Scientist: A leucine flanked by two glutamates marks this site on bacterial arsenate reductase, our target.

The target sequence is MTELTIFHNPRCSKSRQTLQLLTDKDLSPVVFEYLKTPPTVEELRNILNLLGFDDARQLMRKKEAEYKELELDNSALSQDDLIKAMVETPKLIERPIVINNGQARIGRPPESVLEIL

The starting nanobody is QVQLVETGGGLVQPGGSLRLSCTASGFTFSKFVMHWVRQAPGKGLEWLSGIWHTGNIAFYADSVKGRFTISRDNAKNTLYLQMNSLQPDDTAVYFCAKKVDPRLDTNEWYWGQGTQVTVSS

How do they meet, numbering each chain sequentially rather than by antibody convention?

Colleague: All the structures and binding outcomes here are computed, and none is measured. The leucine is target Leu70, between Glu69 and Glu71 at the end of a helix. The binder's CDR1 and CDR3 loops face this stretch, while CDR2 reaches from Leu70 across a target loop to the helix carrying Glu88. Each candidate is compared with the parent sequence, the best design so far.

Scientist: What happens with binder Val33 to His, Pro102 to Arg and Arg103 to Glu together?

Colleague: The predicted effect is strongly negative. In the parent sequence, Val33 in CDR1 rests against target Leu70 and Glu71, while Pro102 and Arg103 in CDR3 meet target Glu69, the arginine through a salt bridge. The candidate has no reliable modelled placement. Reversing that charge may contribute, but the three effects cannot be separated.

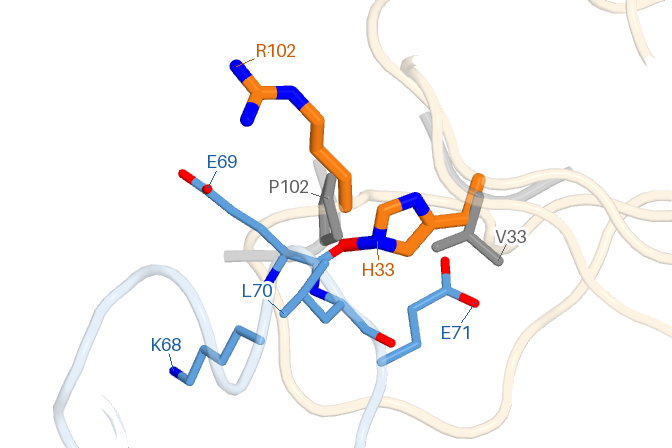
Binder Val33 to His and Pro102 to Arg near target Glu69, Leu70 and Glu71, with old side chains gray, new ones orange and target residues blue. Each close-up shows one of several predicted models, with close polar atoms joined by dashes; the text follows the consensus of the predictions, so the two can differ.

Scientist: And His53 to Pro, in CDR2?

Colleague: That is predicted to be beneficial, and it enters the parent sequence. Histidine only grazes target Leu70, whereas proline settles against it. A compact, nonpolar ring plausibly suits the leucine better than a polar imidazole does.

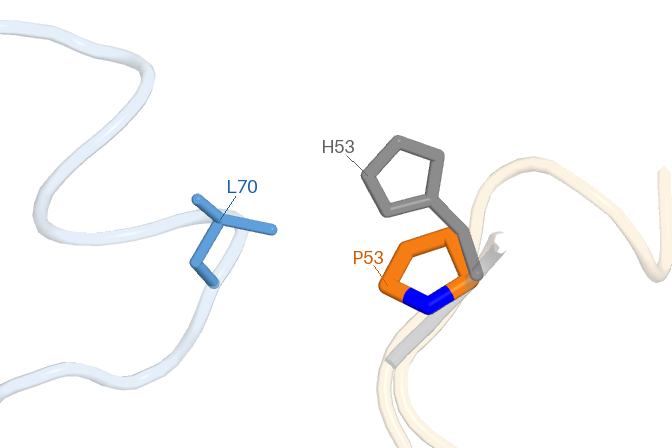
Binder His53 to Pro beside target Leu70.

Scientist: What about Asn56 to Ser, in the same loop?

Colleague: It is predicted to be neutral, so asparagine stays. Both residues hydrogen-bond to target Glu88, which suggests that either small polar side chain can serve this carboxylate.

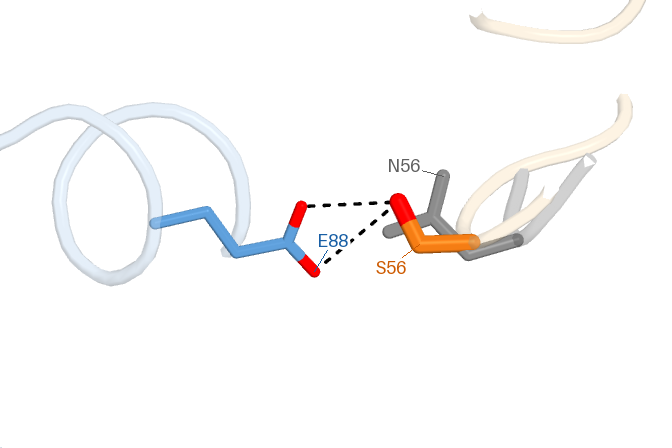
Binder Asn56 to Ser beside target Glu88.

Scientist: How does Trp52 to Ile fare, also in CDR2?

Colleague: It comes out ahead in the prediction and is carried forward. Tryptophan hydrogen-bonds to the backbone of target Leu70 and lies against Leu70, Leu72, Leu77 and Ala85. Isoleucine merely brushes Leu70 and Glu88. However, binder Asn56 now presses against target Glu88, and binder Ile57 reaches target Ala85. Removing the bulky ring may let the rest of the loop sit closer.

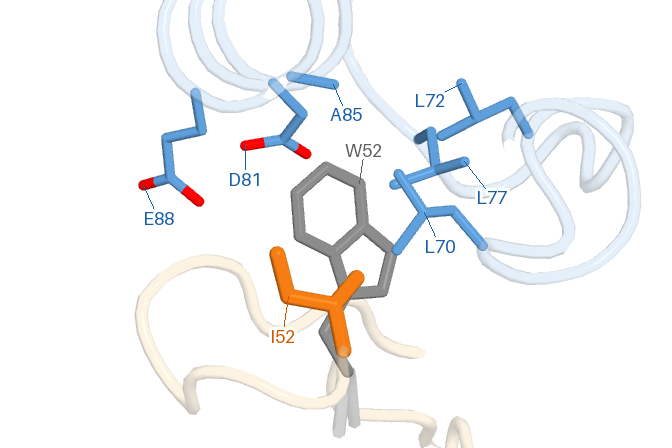
Binder Trp52 to Ile among target Leu70, Leu72, Leu77, Ala85 and Glu88.

Scientist: And nearby Thr54 to Asn?

Colleague: The prediction is about level, and the parent sequence keeps threonine. Either residue hydrogen-bonds to target Glu88, so exchanging a hydroxyl for an amide appears to preserve what this CDR2 position offers.

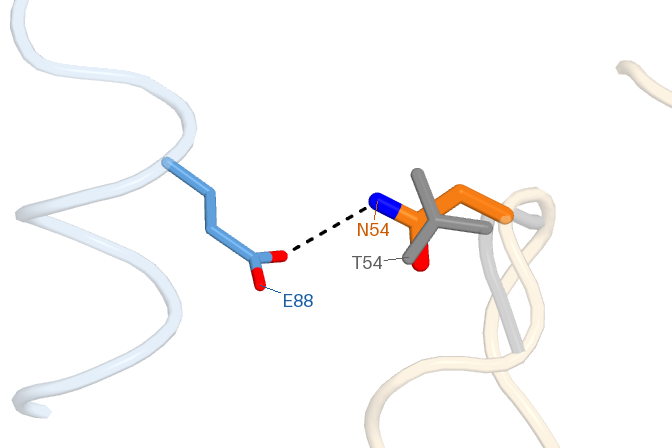
Binder Thr54 to Asn beside target Glu88.

Scientist: What does Pro102 to Glu do?

Colleague: It is predicted to be strongly deleterious. Proline lies against target Glu69. Glutamate touches target Lys68, Glu69 and Glu71, but brings its negative charge close to Glu71, and binder Arg103 loses its packing against Glu69. Repulsion in this acidic patch probably outweighs the broader contact, and losing proline's rigidity may also matter.

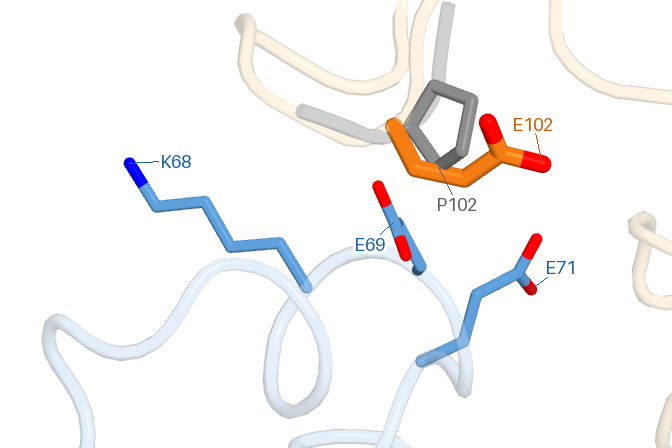
Binder Pro102 to Glu near target Lys68, Glu69 and Glu71.

Scientist: What about Val33 to Asn?

Colleague: That candidate comes out behind in the prediction. Asparagine keeps valine's contacts with target Leu70 and Glu71 and adds a hydrogen bond to the Leu70 backbone, while binder Ile52 gains packing against Leu70. These contacts don't explain the decline. One possibility is that taking an amide out of water costs more than the new bond repays.

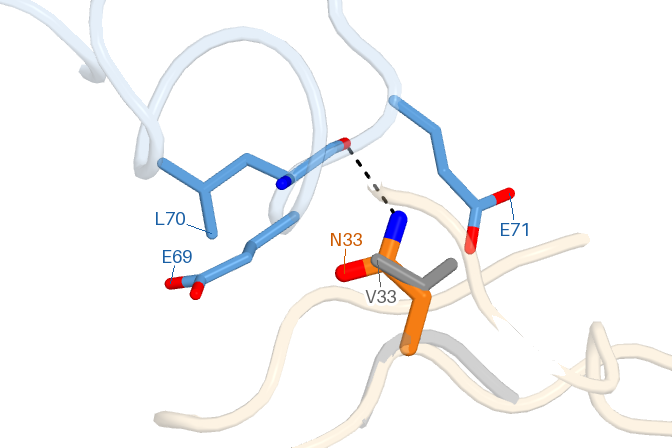
Binder Val33 to Asn near target Glu69, Leu70 and Glu71.

Scientist: And Val33 to Arg?

Colleague: The predicted effect is negative and large. Valine's fit against target Leu70 and Glu71 gives way to a complex too uncertain to interpret. A positive charge might seem suited to the neighbouring glutamates, but arginine may simply be too long for this spot.

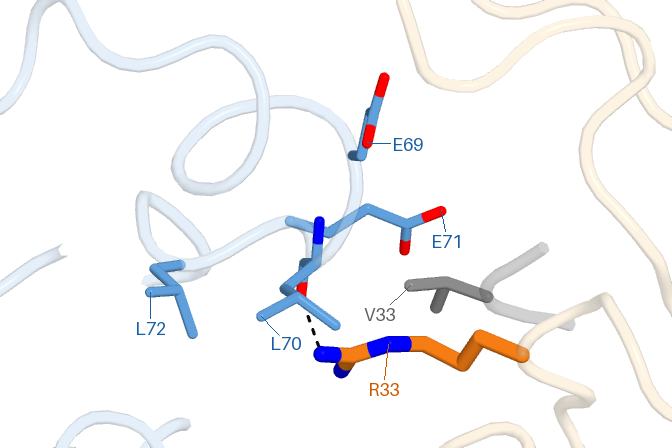
Binder Val33 to Arg beside target Glu69 through Leu72.

Scientist: Suppose CDR2 takes Ile52 to Val, Ile57 to Gly and Phe59 to Thr.

Colleague: That falls far behind in the prediction, with no dependable bound arrangement. In the parent sequence, Ile52 makes only glancing contact, but Ile57 covers target Asp81, Lys84 and Ala85, and Phe59 covers target Asn74, Ala76 and Leu77. Shrinking all three probably strips away useful packing surface, though no single replacement can be blamed.

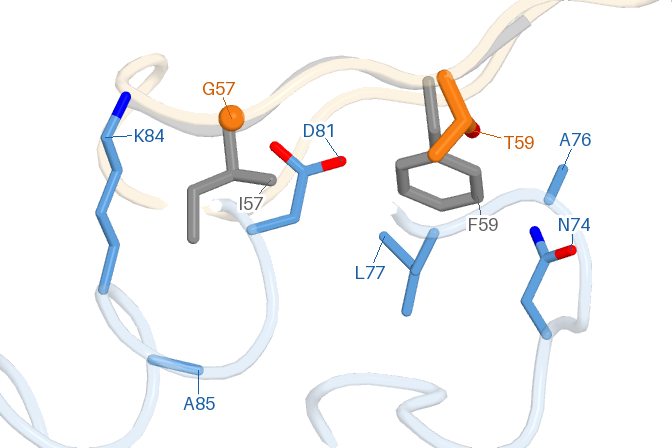
Binder Phe59 to Thr and Ile57 to Gly near target Asn74, Ala76, Leu77, Asp81, Lys84 and Ala85.

Scientist: How does Val33 to Phe compare?

Colleague: It is predicted to be highly deleterious. Where valine nestles against target Leu70 and Glu71, phenylalanine leaves the binder without a trustworthy placement. Both are hydrophobic, so the ring's size or shape is the likely difficulty.

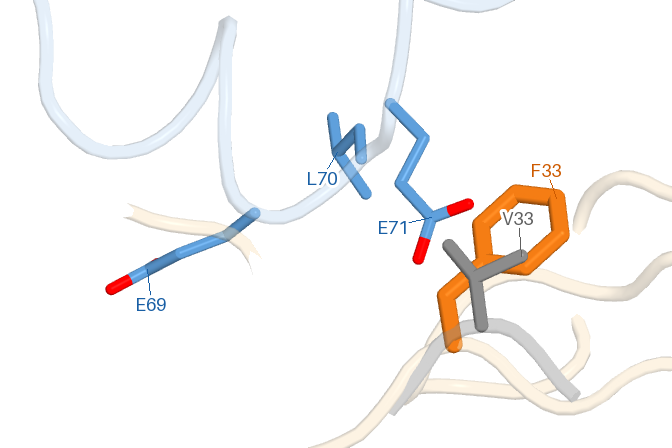
Binder Val33 to Phe near target Glu69, Leu70 and Glu71.

Scientist: What about Ile52 to Gln, Asn56 to Ser and Phe59 to Tyr together?

Colleague: The predicted effect is positive, and all three join the parent sequence. Gln52 lies against target Leu70 and hydrogen-bonds to its backbone, where isoleucine hardly made contact. Ser56 keeps the hydrogen bond to target Glu88, without asparagine's packing there, and adds a backbone hydrogen bond with target Lys84. Tyr59 covers target Asn74, Ala76 and Leu77, as phenylalanine does. Binder Arg103 also regains the salt bridge to target Glu69 seen in the starting design. The added polar contacts may explain the gain, but the credit belongs to the combination.

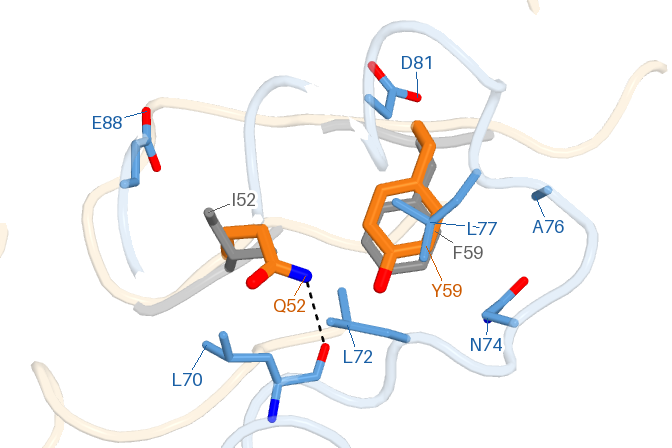
Binder Phe59 to Tyr and Ile52 to Gln near target Leu70, Asn74, Ala76 and Leu77.

Scientist: On that parent sequence, what does Val33 to Lys do?

Colleague: It comes out far behind in the prediction. No reliable interface emerges to replace valine's contacts with target Leu70 and Glu71. As with arginine, a long, charged side chain seems poorly accommodated, despite the acids nearby.

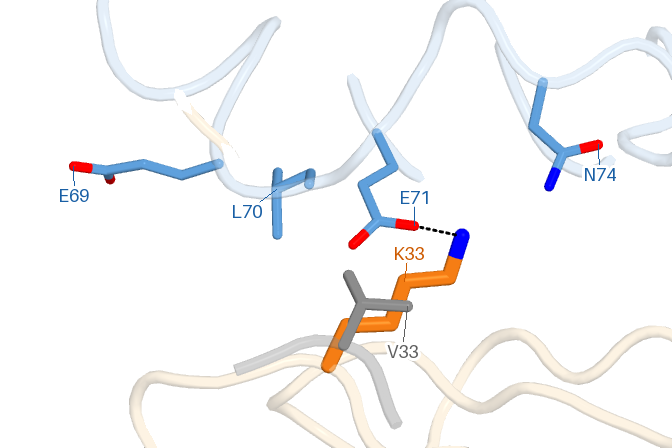
Binder Val33 to Lys near target Glu69, Leu70, Glu71 and Asn74.

Scientist: And Gln52 to Leu?

Colleague: This is predicted to be neutral, so glutamine remains. Leucine still rests on target Leu70 but cannot make the side-chain hydrogen bond to its backbone, and the salt bridge from binder Arg103 to target Glu69 disappears. Hydrophobic contact between the leucines may compensate. Glutamine's hydrogen bond therefore looks dispensable.

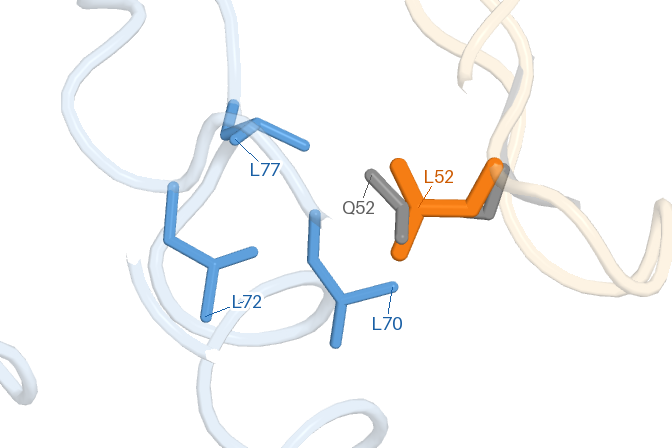
Binder Gln52 to Leu near target Leu70, Leu72 and Leu77.

Scientist: What happens with Arg103 to Asp?

Colleague: The predicted effect is negative. Arginine lies along target Glu69 and forms a salt bridge with it, whereas aspartate sets one negative charge beside another. Binder Pro102 also loses the contact it has with target Glu71 in the parent sequence. Turning attraction into repulsion is the likely cause.

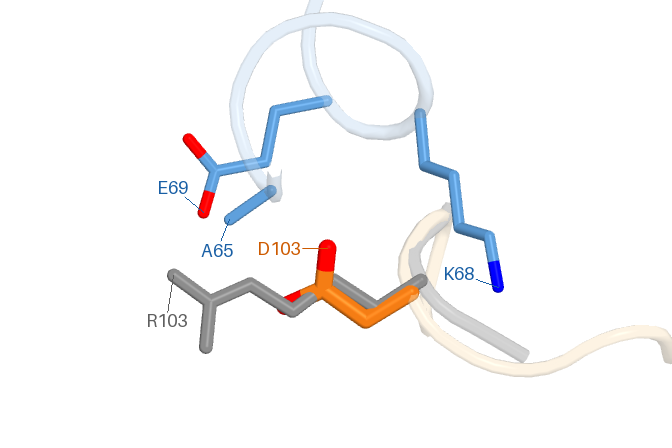
Binder Arg103 to Asp near target Ala65, Lys68 and Glu69.

Scientist: How about Val33 to Tyr, Lys99 to Asn and Arg103 to Thr?

Colleague: Together they are predicted to be strongly deleterious, and the binding geometry becomes uncertain. In the parent sequence, Lys99 in CDR3 meets target Glu71 and Arg103 pairs with target Glu69. The candidate removes both positive charges and puts a large ring where valine meets Leu70 and Glu71. Any of these could contribute.

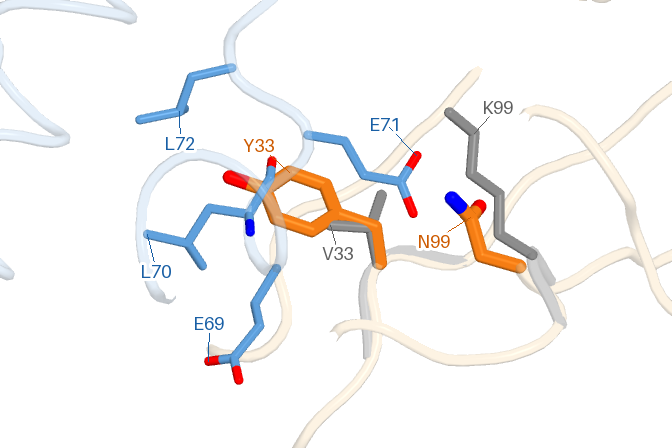
Binder Val33 to Tyr and Lys99 to Asn, overlaid on the earlier design's pose, beside target Glu69 through Leu72.

Scientist: What does Val33 to Arg give in the current parent sequence?

Colleague: Again the predicted effect is strongly negative. Valine still touches target Leu70 and Glu71, and with arginine the binder still cannot be placed convincingly. The revised CDR2 apparently makes this position no more tolerant of it.

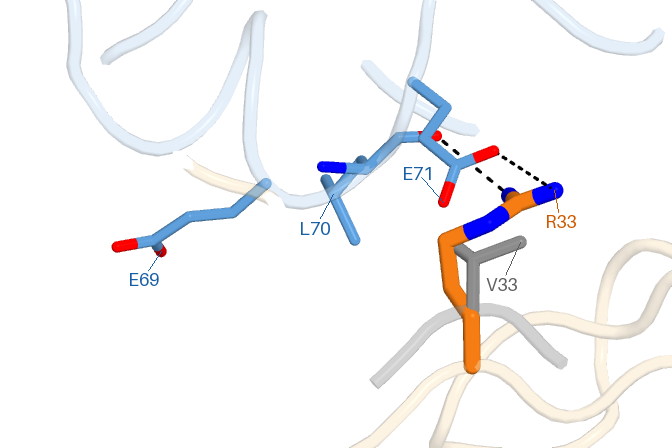
Binder Val33 to Arg near target Glu69, Leu70 and Glu71.

Scientist: And Pro53 to Ala, Ile57 to Val and Tyr59 to Phe?

Colleague: That candidate is far behind in the prediction. Ala53 has no stable contact where proline meets target Leu70. Val57 retains target Asp81 and Lys84 but no longer reaches Ala85. Phe59 keeps tyrosine's partners, while binder Pro102 loses target Glu71. Several small losses of packing may add up, although their shares are unknown.

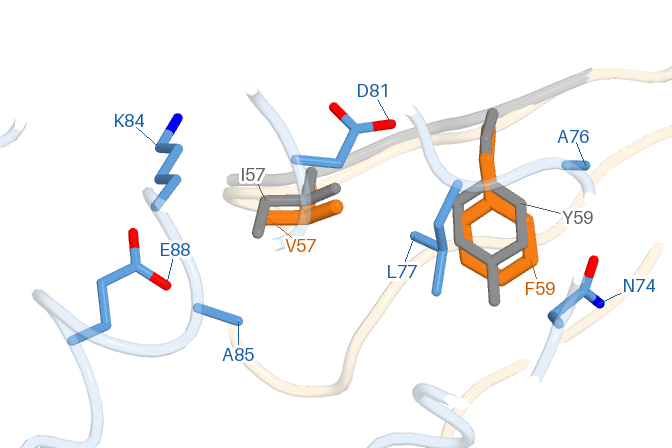
Binder Tyr59 to Phe and Ile57 to Val near target Asn74, Ala76, Leu77, Asp81, Lys84 and Ala85.

Scientist: What about Val33 to Ile, Tyr59 to Asp and Pro102 to Ala?

Colleague: The combination is predicted to be highly deleterious, with no credible bound structure. It enlarges the residue against target Leu70 and Glu71, swaps the ring over target Asn74, Ala76 and Leu77 for a short acid, and removes the proline against target Glu69 and Glu71. Aspartate seems ill suited to that largely nonpolar patch, but its effect isn't isolated.

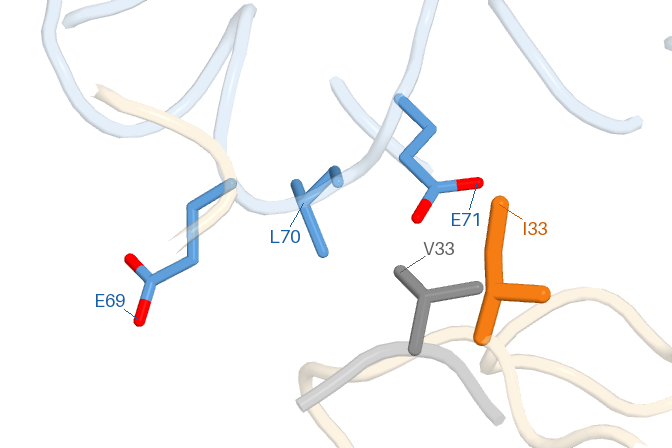
Binder Val33 to Ile near target Glu69, Leu70 and Glu71.

Scientist: Which design ranks best overall?

Colleague: The one carrying Trp52 to Gln, His53 to Pro, Asn56 to Ser and Phe59 to Tyr, all in CDR2. It comes out far ahead of the start in the prediction, with a confidently modelled interface.

Its sequence is QVQLVETGGGLVQPGGSLRLSCTASGFTFSKFVMHWVRQAPGKGLEWLSGIQPTGSIAYYADSVKGRFTISRDNAKNTLYLQMNSLQPDDTAVYFCAKKVDPRLDTNEWYWGQGTQVTVSS

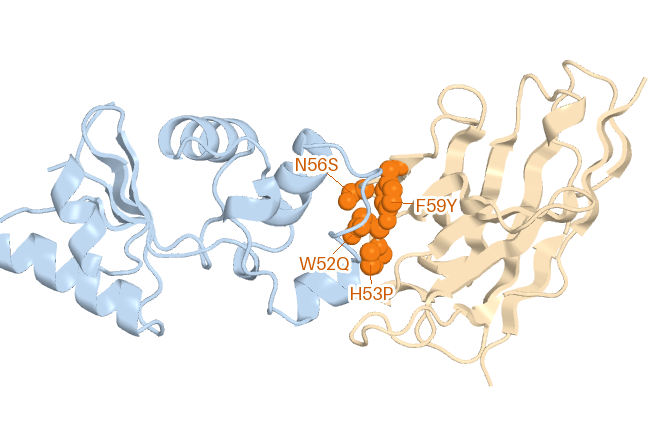
The whole final complex, with the target pale blue, the binder pale orange and side chains that differ from the start as orange spheres.

Scientist: So what does this target want from a binder?

Colleague: Around target Leu70, the predictions favor a small, nonpolar valine at binder position 33, proline at 53 and a medium-sized glutamine or leucine at 52. They favor small hydrogen-bonding residues at 54 and 56 near target Glu88. Isoleucine at 57 against the helix and an aromatic ring at 59 over the loop also look preferred, though that evidence comes from combined replacements.

Facing target Glu69 and Glu71, they favor keeping binder Pro102 and Arg103, and perhaps Lys99. Binder His35 hydrogen-bonds to target Glu71 and framework Trp47 touches target Ala76, but neither is varied here. The predictions argue against acids at 102 or 103, bulky or polar residues at 33, tryptophan at 52, and trimming several CDR2 packing residues at once.